# Shaping a nanobody against an HTH cro/C1-type domain

The target is an HTH cro/C1-type domain-containing protein from Bacteroidota.

Target sequence: MSKIKYNRIKTVLTEADKKNSDLAKYMKVHVITVSNWCTNTNQPSIQDLFKIAKFVNKDVRQLLVSTRPNDKSEN

Starting nanobody, numbered sequentially rather than by an antibody scheme: QVQLQESGGGLVQPGGSLTLSCAASGYTSSIIDSGWFRQAPGKENEGVAAINTKSGSTTYADSVKGRFTISRDNAKDTVYLRMNSLKPEDTAIYYCASQARPSGSGGRILYWGQGTQVTVSS

The predicted pose of the binder on its target:
């Protein structure tokens, strides 16, 4: 149940051809913090989402699993 | 479950002010942080301001620093965005968002409101 509402950060980083270490440097956090986001072991804050979205140049909604999947595909 | 309802949008002249409200209902005690996002015509959704419920720490987009202020009334479970010195570039649908952890075990859920239109035009 909670996995349906987890983040898509791993997917978006792969699409942008960026490594976990690249995001960690940008965010000024340890790479394990980014790894925990990518595995959905932990979730970023809204403040973190601002920075991640800017880093990958994406709409913040693309970083998260939507309860209405069609919203993302209609960009 | 958390429900969010934005209000306070409208038409305003350049240089004007508006205050947006986002009222939360449901399991509001589980809210960790809240924020405002906006989507201008033809553009991607962008973060505007965020506030942490416990620490009160705030973050602003560079484009709004010094003009916008986010605040929270804990008693009313309501988040505000005071917008001053509005510019035509601020025209957008503004969305309230809140992140909550219902179980307390790390499964965070981001809830969105339906949006409120802000139009800055003479």
């Amino acid at each position: 149940m909670s996995k349906i509402k987890y983040n898509r950060i791993k997917t978006v980083l792969t699409e942008a051809d960026k490594k976990n270490s690249d995001l960690a440097k940008y965010m000024k956090v340890h790479v394990i913090t980014v790894s925990n986001w990518c595995t959905n072991t932990n979730q970023p804050s809204i403040q973190d989402l601002f920075k991640i979205a800017k880093f990958v140049n994406k709409d913040v909604r693309q970083l998260l699993v939507s309860t209405r999947p069609n919203d993302k595909s209609e960009n | 479950q958390v429900q969010l309802q934005e209000s306070g949008g409208g038409l305003v002249q350049p240089g004007g002010s508006l205050t947006l409200s986002c009222a939360a209902s449901g399991y509001t005690s589980s809210i960790i942080d809240s924020g405002w996002f906006r989507q201008a015509p033809g553009k991607e959704n962008e973060g505007v301001a965020a506030i942490n419920t416990k620490s009160g720490s705030t973050t602003y987009a560079d484009s709004v620093k010094g003009r916008f202020t986010i605040s929270r009334d804990n008693a009313k479970d309501t988040v505000y965005l005071r917008m001053n010195s509005l510019k035509p570039e601020d025209t957008a649908i503004y969305y309230c968002a809140s992140q909550a952890r219902p179980s307390g075990s790390g499964g965070r859920i981001l809830y969105w409101g339906q949006g409120t239109q802000v139009t800055v035009s003479s």

All structures and binding outcomes here are computed, not measured.

## The central patch and CDR3

Where does a binder with histidine in place of Ala50, serine in place of Thr58 and asparagine in place of Arg108 stand? Behind the starting design in predicted binding, so the start remains the current lead. Ala50 lay against target Ile46 and Phe50, Thr58 grazed target Gln47, and Arg108 hydrogen-bonded to the backbone of target Gln43. The variant cannot be placed reliably, and no single substitution can be blamed.

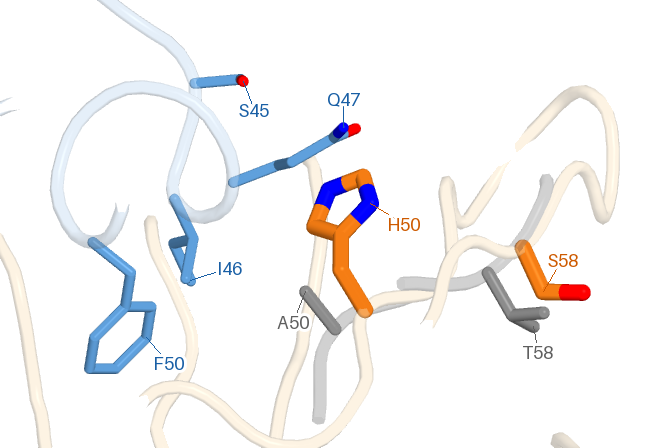
Histidine in place of Ala50 and serine in place of Thr58, with old side chains gray, new ones orange, and target Ile46, Gln47 and Phe50 blue. Here and below, any dashes link polar atoms that lie close in one sampled model; the text goes by what most predictions agree on, which may be fewer bonds.

Is histidine in place of Pro102 a favorable change? It is predicted to be about neutral, and is not carried forward. Neither residue at this CDR3 position makes a consistent contact with the target.

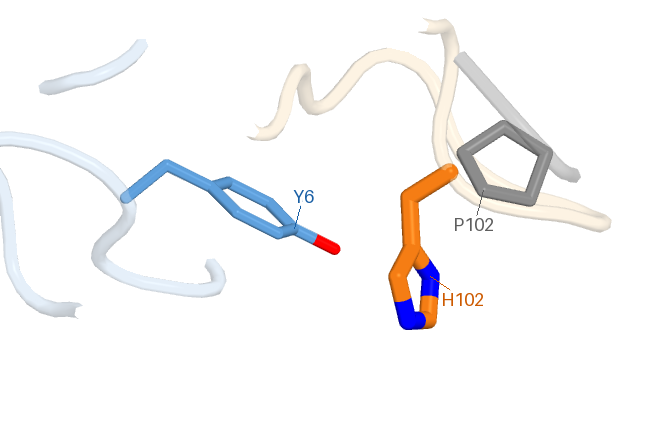
Histidine in place of Pro102 near target Tyr6, with the old binder overlaid on the new pose.

Would you keep phenylalanine in place of Ala50, isoleucine in place of Gln99 and tryptophan in place of Leu110? Drop them; predicted binding suffers badly. All three original residues touched target Ile46, and Gln99 hydrogen-bonded to the backbone of target Pro44. No dependable complex emerges, perhaps because of crowding or the loss of that polar side chain.

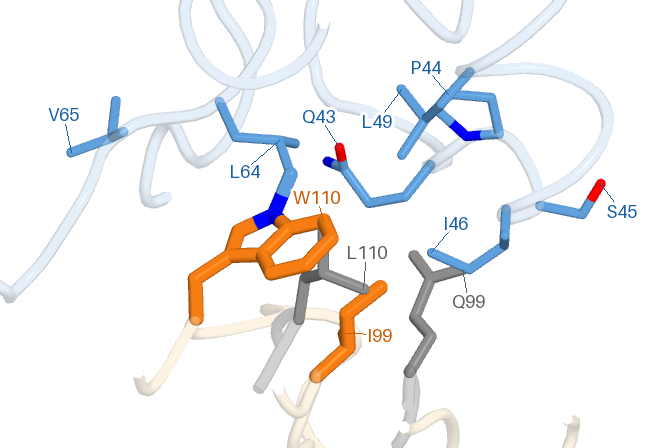
Tryptophan in place of Leu110 and isoleucine in place of Gln99, near target Pro44, Ile46 and Leu64.

Where does leucine in place of Ala97 leave the binder? Ahead in predicted binding, making it the current lead. At the base of CDR3, alanine only brushed target Ile46, whereas leucine reaches target Phe50, probably filling hydrophobic space. The binder also shifts: its Asn45 gains a hydrogen bond to target Asp59, and its Glu44 no longer sits near that like charge.

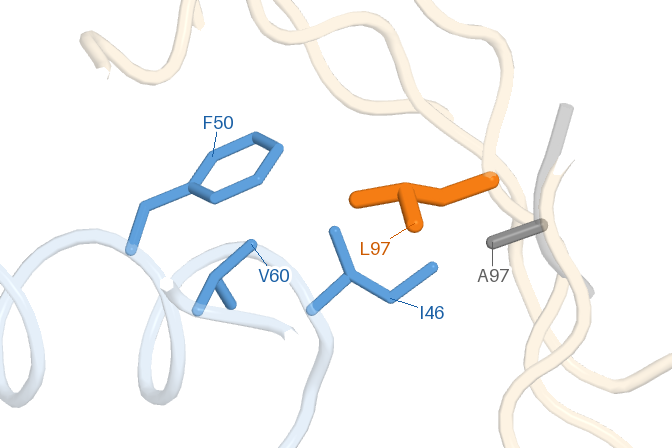
Leucine in place of Ala97, beside target Ile46, Phe50 and Val60.

Is it favorable to put asparagine in place of Asp33, threonine in place of Ala50 and tyrosine in place of Arg108? No, the prediction is strongly unfavorable. Asp33 in CDR1 hydrogen-bonded to the backbone of target Ile46, Ala50 touched the same residue, and Arg108 rested on target Gln43. With no trustworthy pose, the cause stays unresolved.

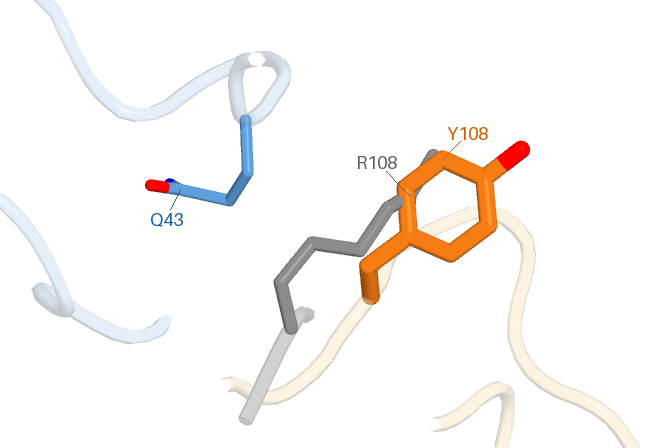
Tyrosine in place of Arg108, beside target Gln43.

Would you keep asparagine in place of Asp33, alanine in place of Ser34 and histidine in place of Gly107? Drop them; modelled binding suffers and the pose becomes uncertain. Ser34 and Gly107 only skimmed target Ile46 and Tyr6, respectively. Asp33 is a plausible suspect, since a carboxylate accepts backbone hydrogen bonds well, but this step does not isolate it.

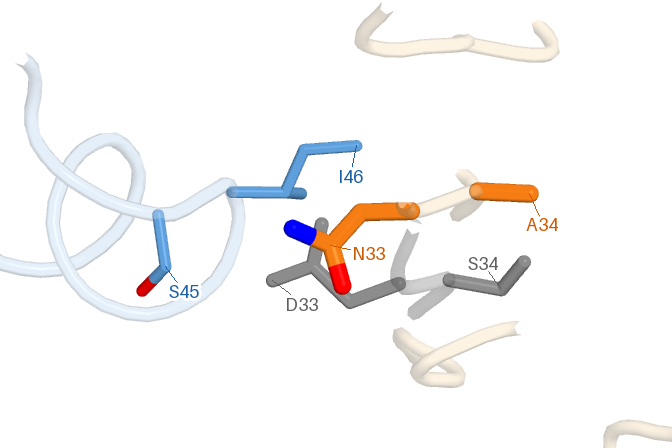
Asparagine in place of Asp33 and alanine in place of Ser34, near target Ser45 and Ile46.

How does valine in place of Leu97 compare with the current lead? It falls behind in predicted binding. Valine touches target Ile46 instead of Phe50, and the shifted binder loses the hydrogen bond from its Asn45 to target Asp59. Valine seems too short to do leucine's job.

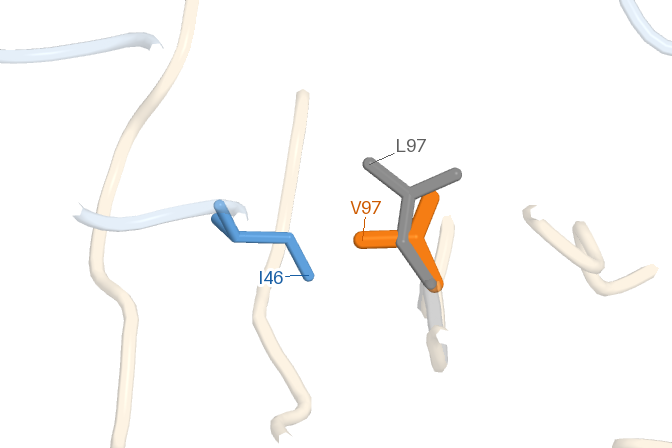
Valine in place of Leu97 near target Ile46, with the old binder overlaid on the new pose.

## The target loop at Gln43 and Pro44

Is tyrosine in place of Arg108 favorable by itself? No, it is predicted to be unfavorable. Both side chains lie against target Gln43, so the contacts do not explain the decline.

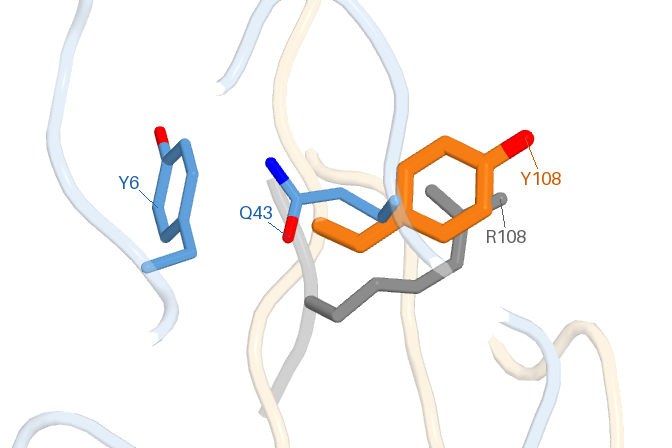
Tyrosine in place of Arg108, near target Tyr6 and Gln43.

Would you keep aspartate in place of Gln99 and alanine in place of Ser105? Drop them; expected binding weakens. Aspartate still touches target Ile46 but loses the hydrogen bond to the backbone of target Pro44. As the pose shifts, binder position 105 merely trades a glancing contact with target Tyr6 for one with Ile4.

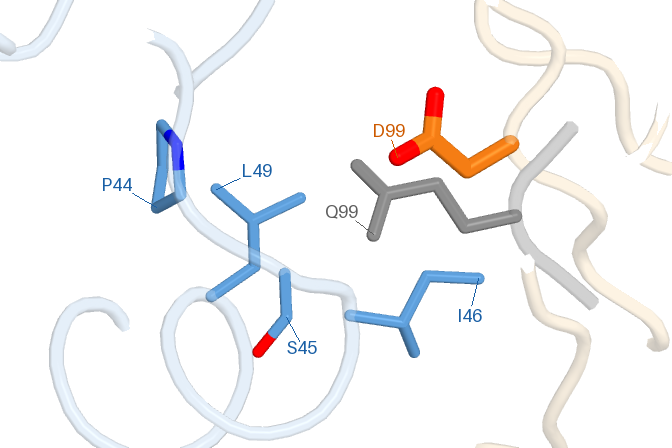
Aspartate in place of Gln99, near target Pro44, Ser45 and Ile46.

Where does aspartate in place of Gln99 stand alone? Far behind the current lead in the prediction, with no reliable pose. The backbone of target Pro44 offers only a carbonyl, to which glutamine can donate a hydrogen bond and charged aspartate cannot. That may explain the loss, though not why Ala105 softened it in the previous step.

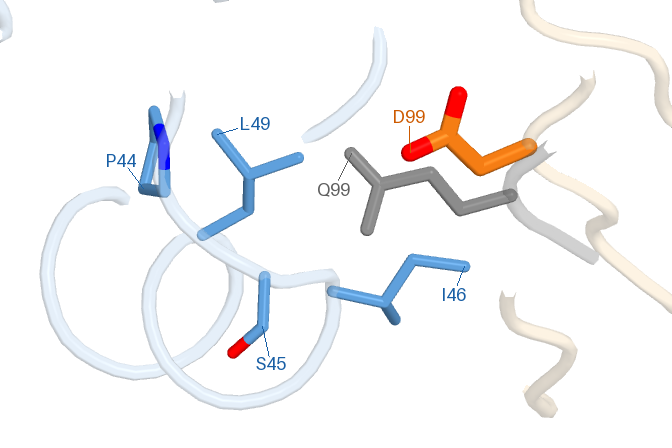
Aspartate in place of Gln99, with target Pro44, Ile46 and Leu49.

## The target's Ile46, Phe50 and Leu64

Is it favorable to combine glutamate in place of Asp33, alanine in place of Leu97 and alanine in place of Leu110? No, computed binding is far worse, and no convincing complex forms. The step lengthens the side chain bonded to the backbone of target Ile46 and trims those touching target Phe50 and Leu64. Their effects cannot be separated here.

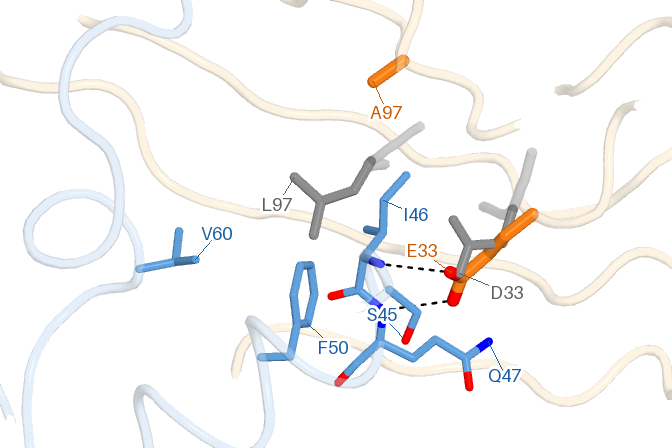
Glutamate in place of Asp33 and alanine in place of Leu97, near target Ile46, Phe50 and Val60.

Would you keep isoleucine in place of Leu97 and alanine in place of Leu110? Keep both; predicted binding improves greatly, and this becomes the current lead. Ile97 touches both target Ile46 and Phe50, while Ala110 still meets target Leu64. In the framework, Asn45 gains a hydrogen bond to the backbone of target Val60, and Tyr95 reaches target Arg61. The pair may let the surfaces settle closer, but neither substitution earns sole credit.

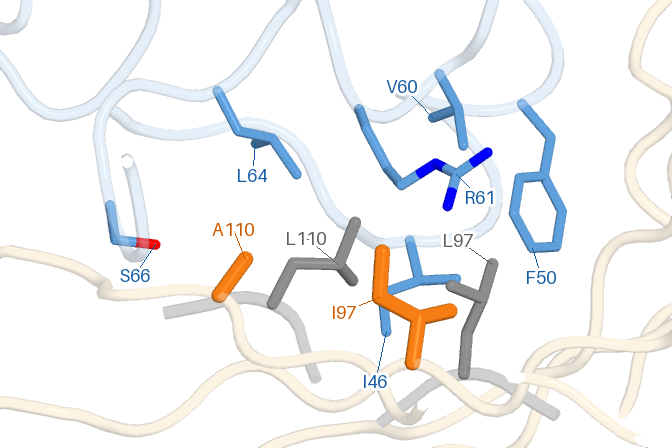
Isoleucine in place of Leu97 and alanine in place of Leu110, near target Ile46, Phe50 and Leu64.

## CDR3 between target Tyr6 and Ile46

Where does histidine in place of Pro102 stand on this background? Ahead in predicted binding, so it joins the current lead. Proline only grazed target Tyr6, whereas histidine lies against it and forms a hydrogen bond, as a polar ring can. Binder Glu44 also bonds to target Asn57. This substitution was neutral earlier, so the intervening changes have probably brought the loop within reach.

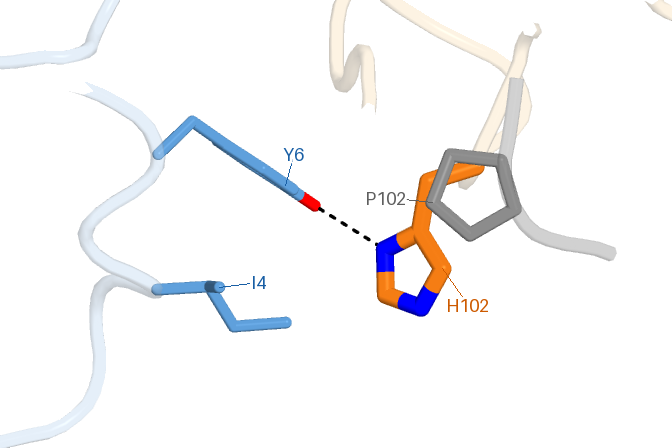
Histidine in place of Pro102, near target Ile4 and Tyr6.

Is arginine in place of Gln99 favorable? No, it is predicted to be strongly unfavorable. Arginine keeps the bond to the backbone of target Pro44 and adds packing against target Pro44 and Ser45. However, binder His102 and Glu44 lose their hydrogen bonds to target Tyr6 and Asn57, suggesting that the longer side chain has costs elsewhere.

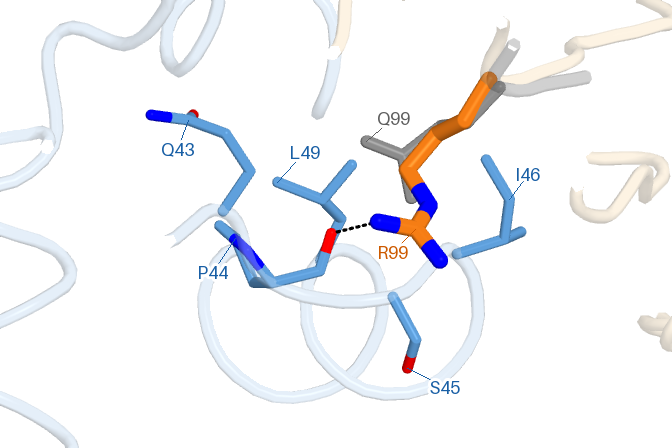
Arginine in place of Gln99, near target Pro44, Ser45 and Ile46.

Would you keep arginine in place of Gln99 together with alanine in place of Arg108 and histidine in place of Ile109? Keep all three in the current lead; modelled binding improves. Arg99 makes the same contacts as in the previous step, but the other hydrogen bonds survive. Ala108 still touches target Gln43, and His109 adds target Thr67 to the existing Tyr6 contact. Removing Arg108 might ease crowding or repulsion around Arg99, though His109 could matter as much.

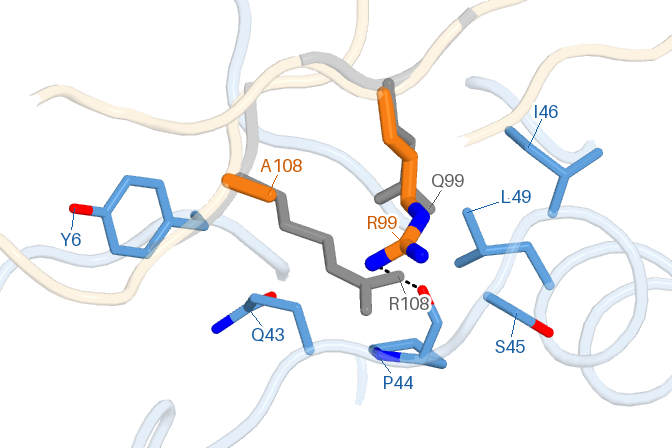
Arginine in place of Gln99 and alanine in place of Arg108, near target Tyr6, Gln43 and Pro44.

Where does tyrosine in place of Ala108 stand? Far behind the current lead in predicted binding. Both residues touch target Gln43, leaving no explanation in the contacts. Tyrosine has now lost to both arginine and alanine, which suggests its rigid ring fits poorly here.

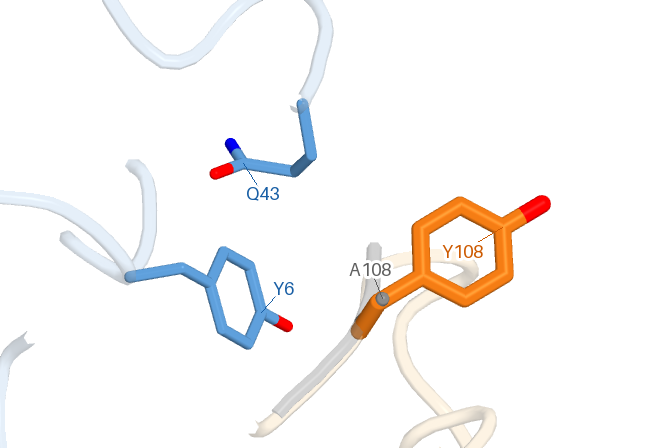
Tyrosine in place of Ala108, near target Tyr6 and Gln43.

Is it favorable to put asparagine in place of Asp33 and alanine in place of Ile97? No, predicted binding drops sharply, and the binder has no dependable placement. The step alters the hydrogen-bond partner of the target Ile46 backbone and removes the bulk spanning target Ile46 and Phe50. Either or both could be responsible.

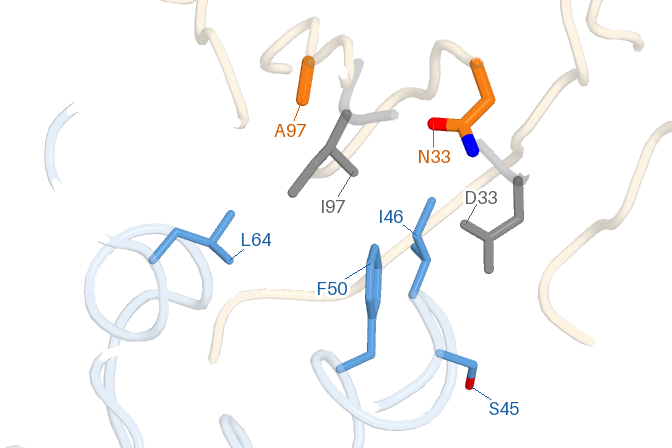
Alanine in place of Ile97 and asparagine in place of Asp33, near target Ile46 and Phe50.

## The whole interface

The best design carries Ile97, Arg99, His102, Ala108, His109 and Ala110. Its modelled interface is confident, and it is predicted to bind far better than the start.

Final sequence: QVQLQESGGGLVQPGGSLTLSCAASGYTSSIIDSGWFRQAPGKENEGVAAINTKSGSTTYADSVKGRFTISRDNAKDTVYLRMNSLKPEDTAIYYCISRARHSGSGGAHAYWGQGTQVTVSS

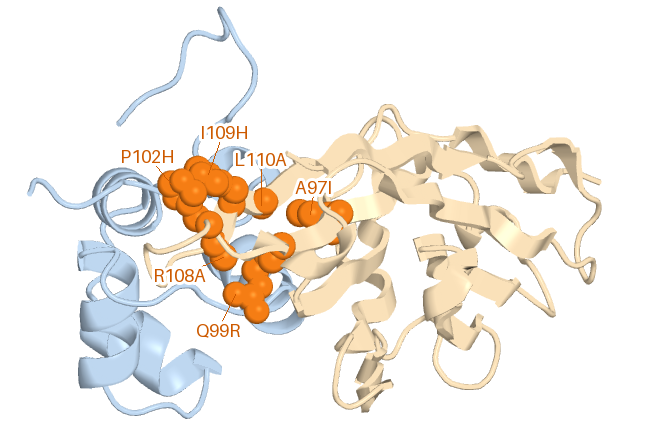
The final complex, with the target pale blue, the binder pale orange and side chains that differ from the start as orange spheres.

What does this target want from a binder? The predictions favor a branched hydrophobic residue at binder position 97 that reaches target Phe50. Leucine helps, and isoleucine paired with Ala110 does better, covering target Ile46 too. Framework Phe37, Tyr95 and Trp112 extend the packing across target Val60, Arg61 and Leu64.

Beside that patch, the favored designs bond to the target's backbone, through binder Asp33 at target Ile46 and a donor at binder position 99 for target Pro44. Glutamine serves there, while arginine succeeds only alongside Ala108 and His109. Binder His102 helps once it can reach target Tyr6.

The predictions argue against valine at binder position 97, aspartate at 99 and tyrosine at 108. Every step replacing binder Asp33 or Ala50 also loses ground, although always with other substitutions present.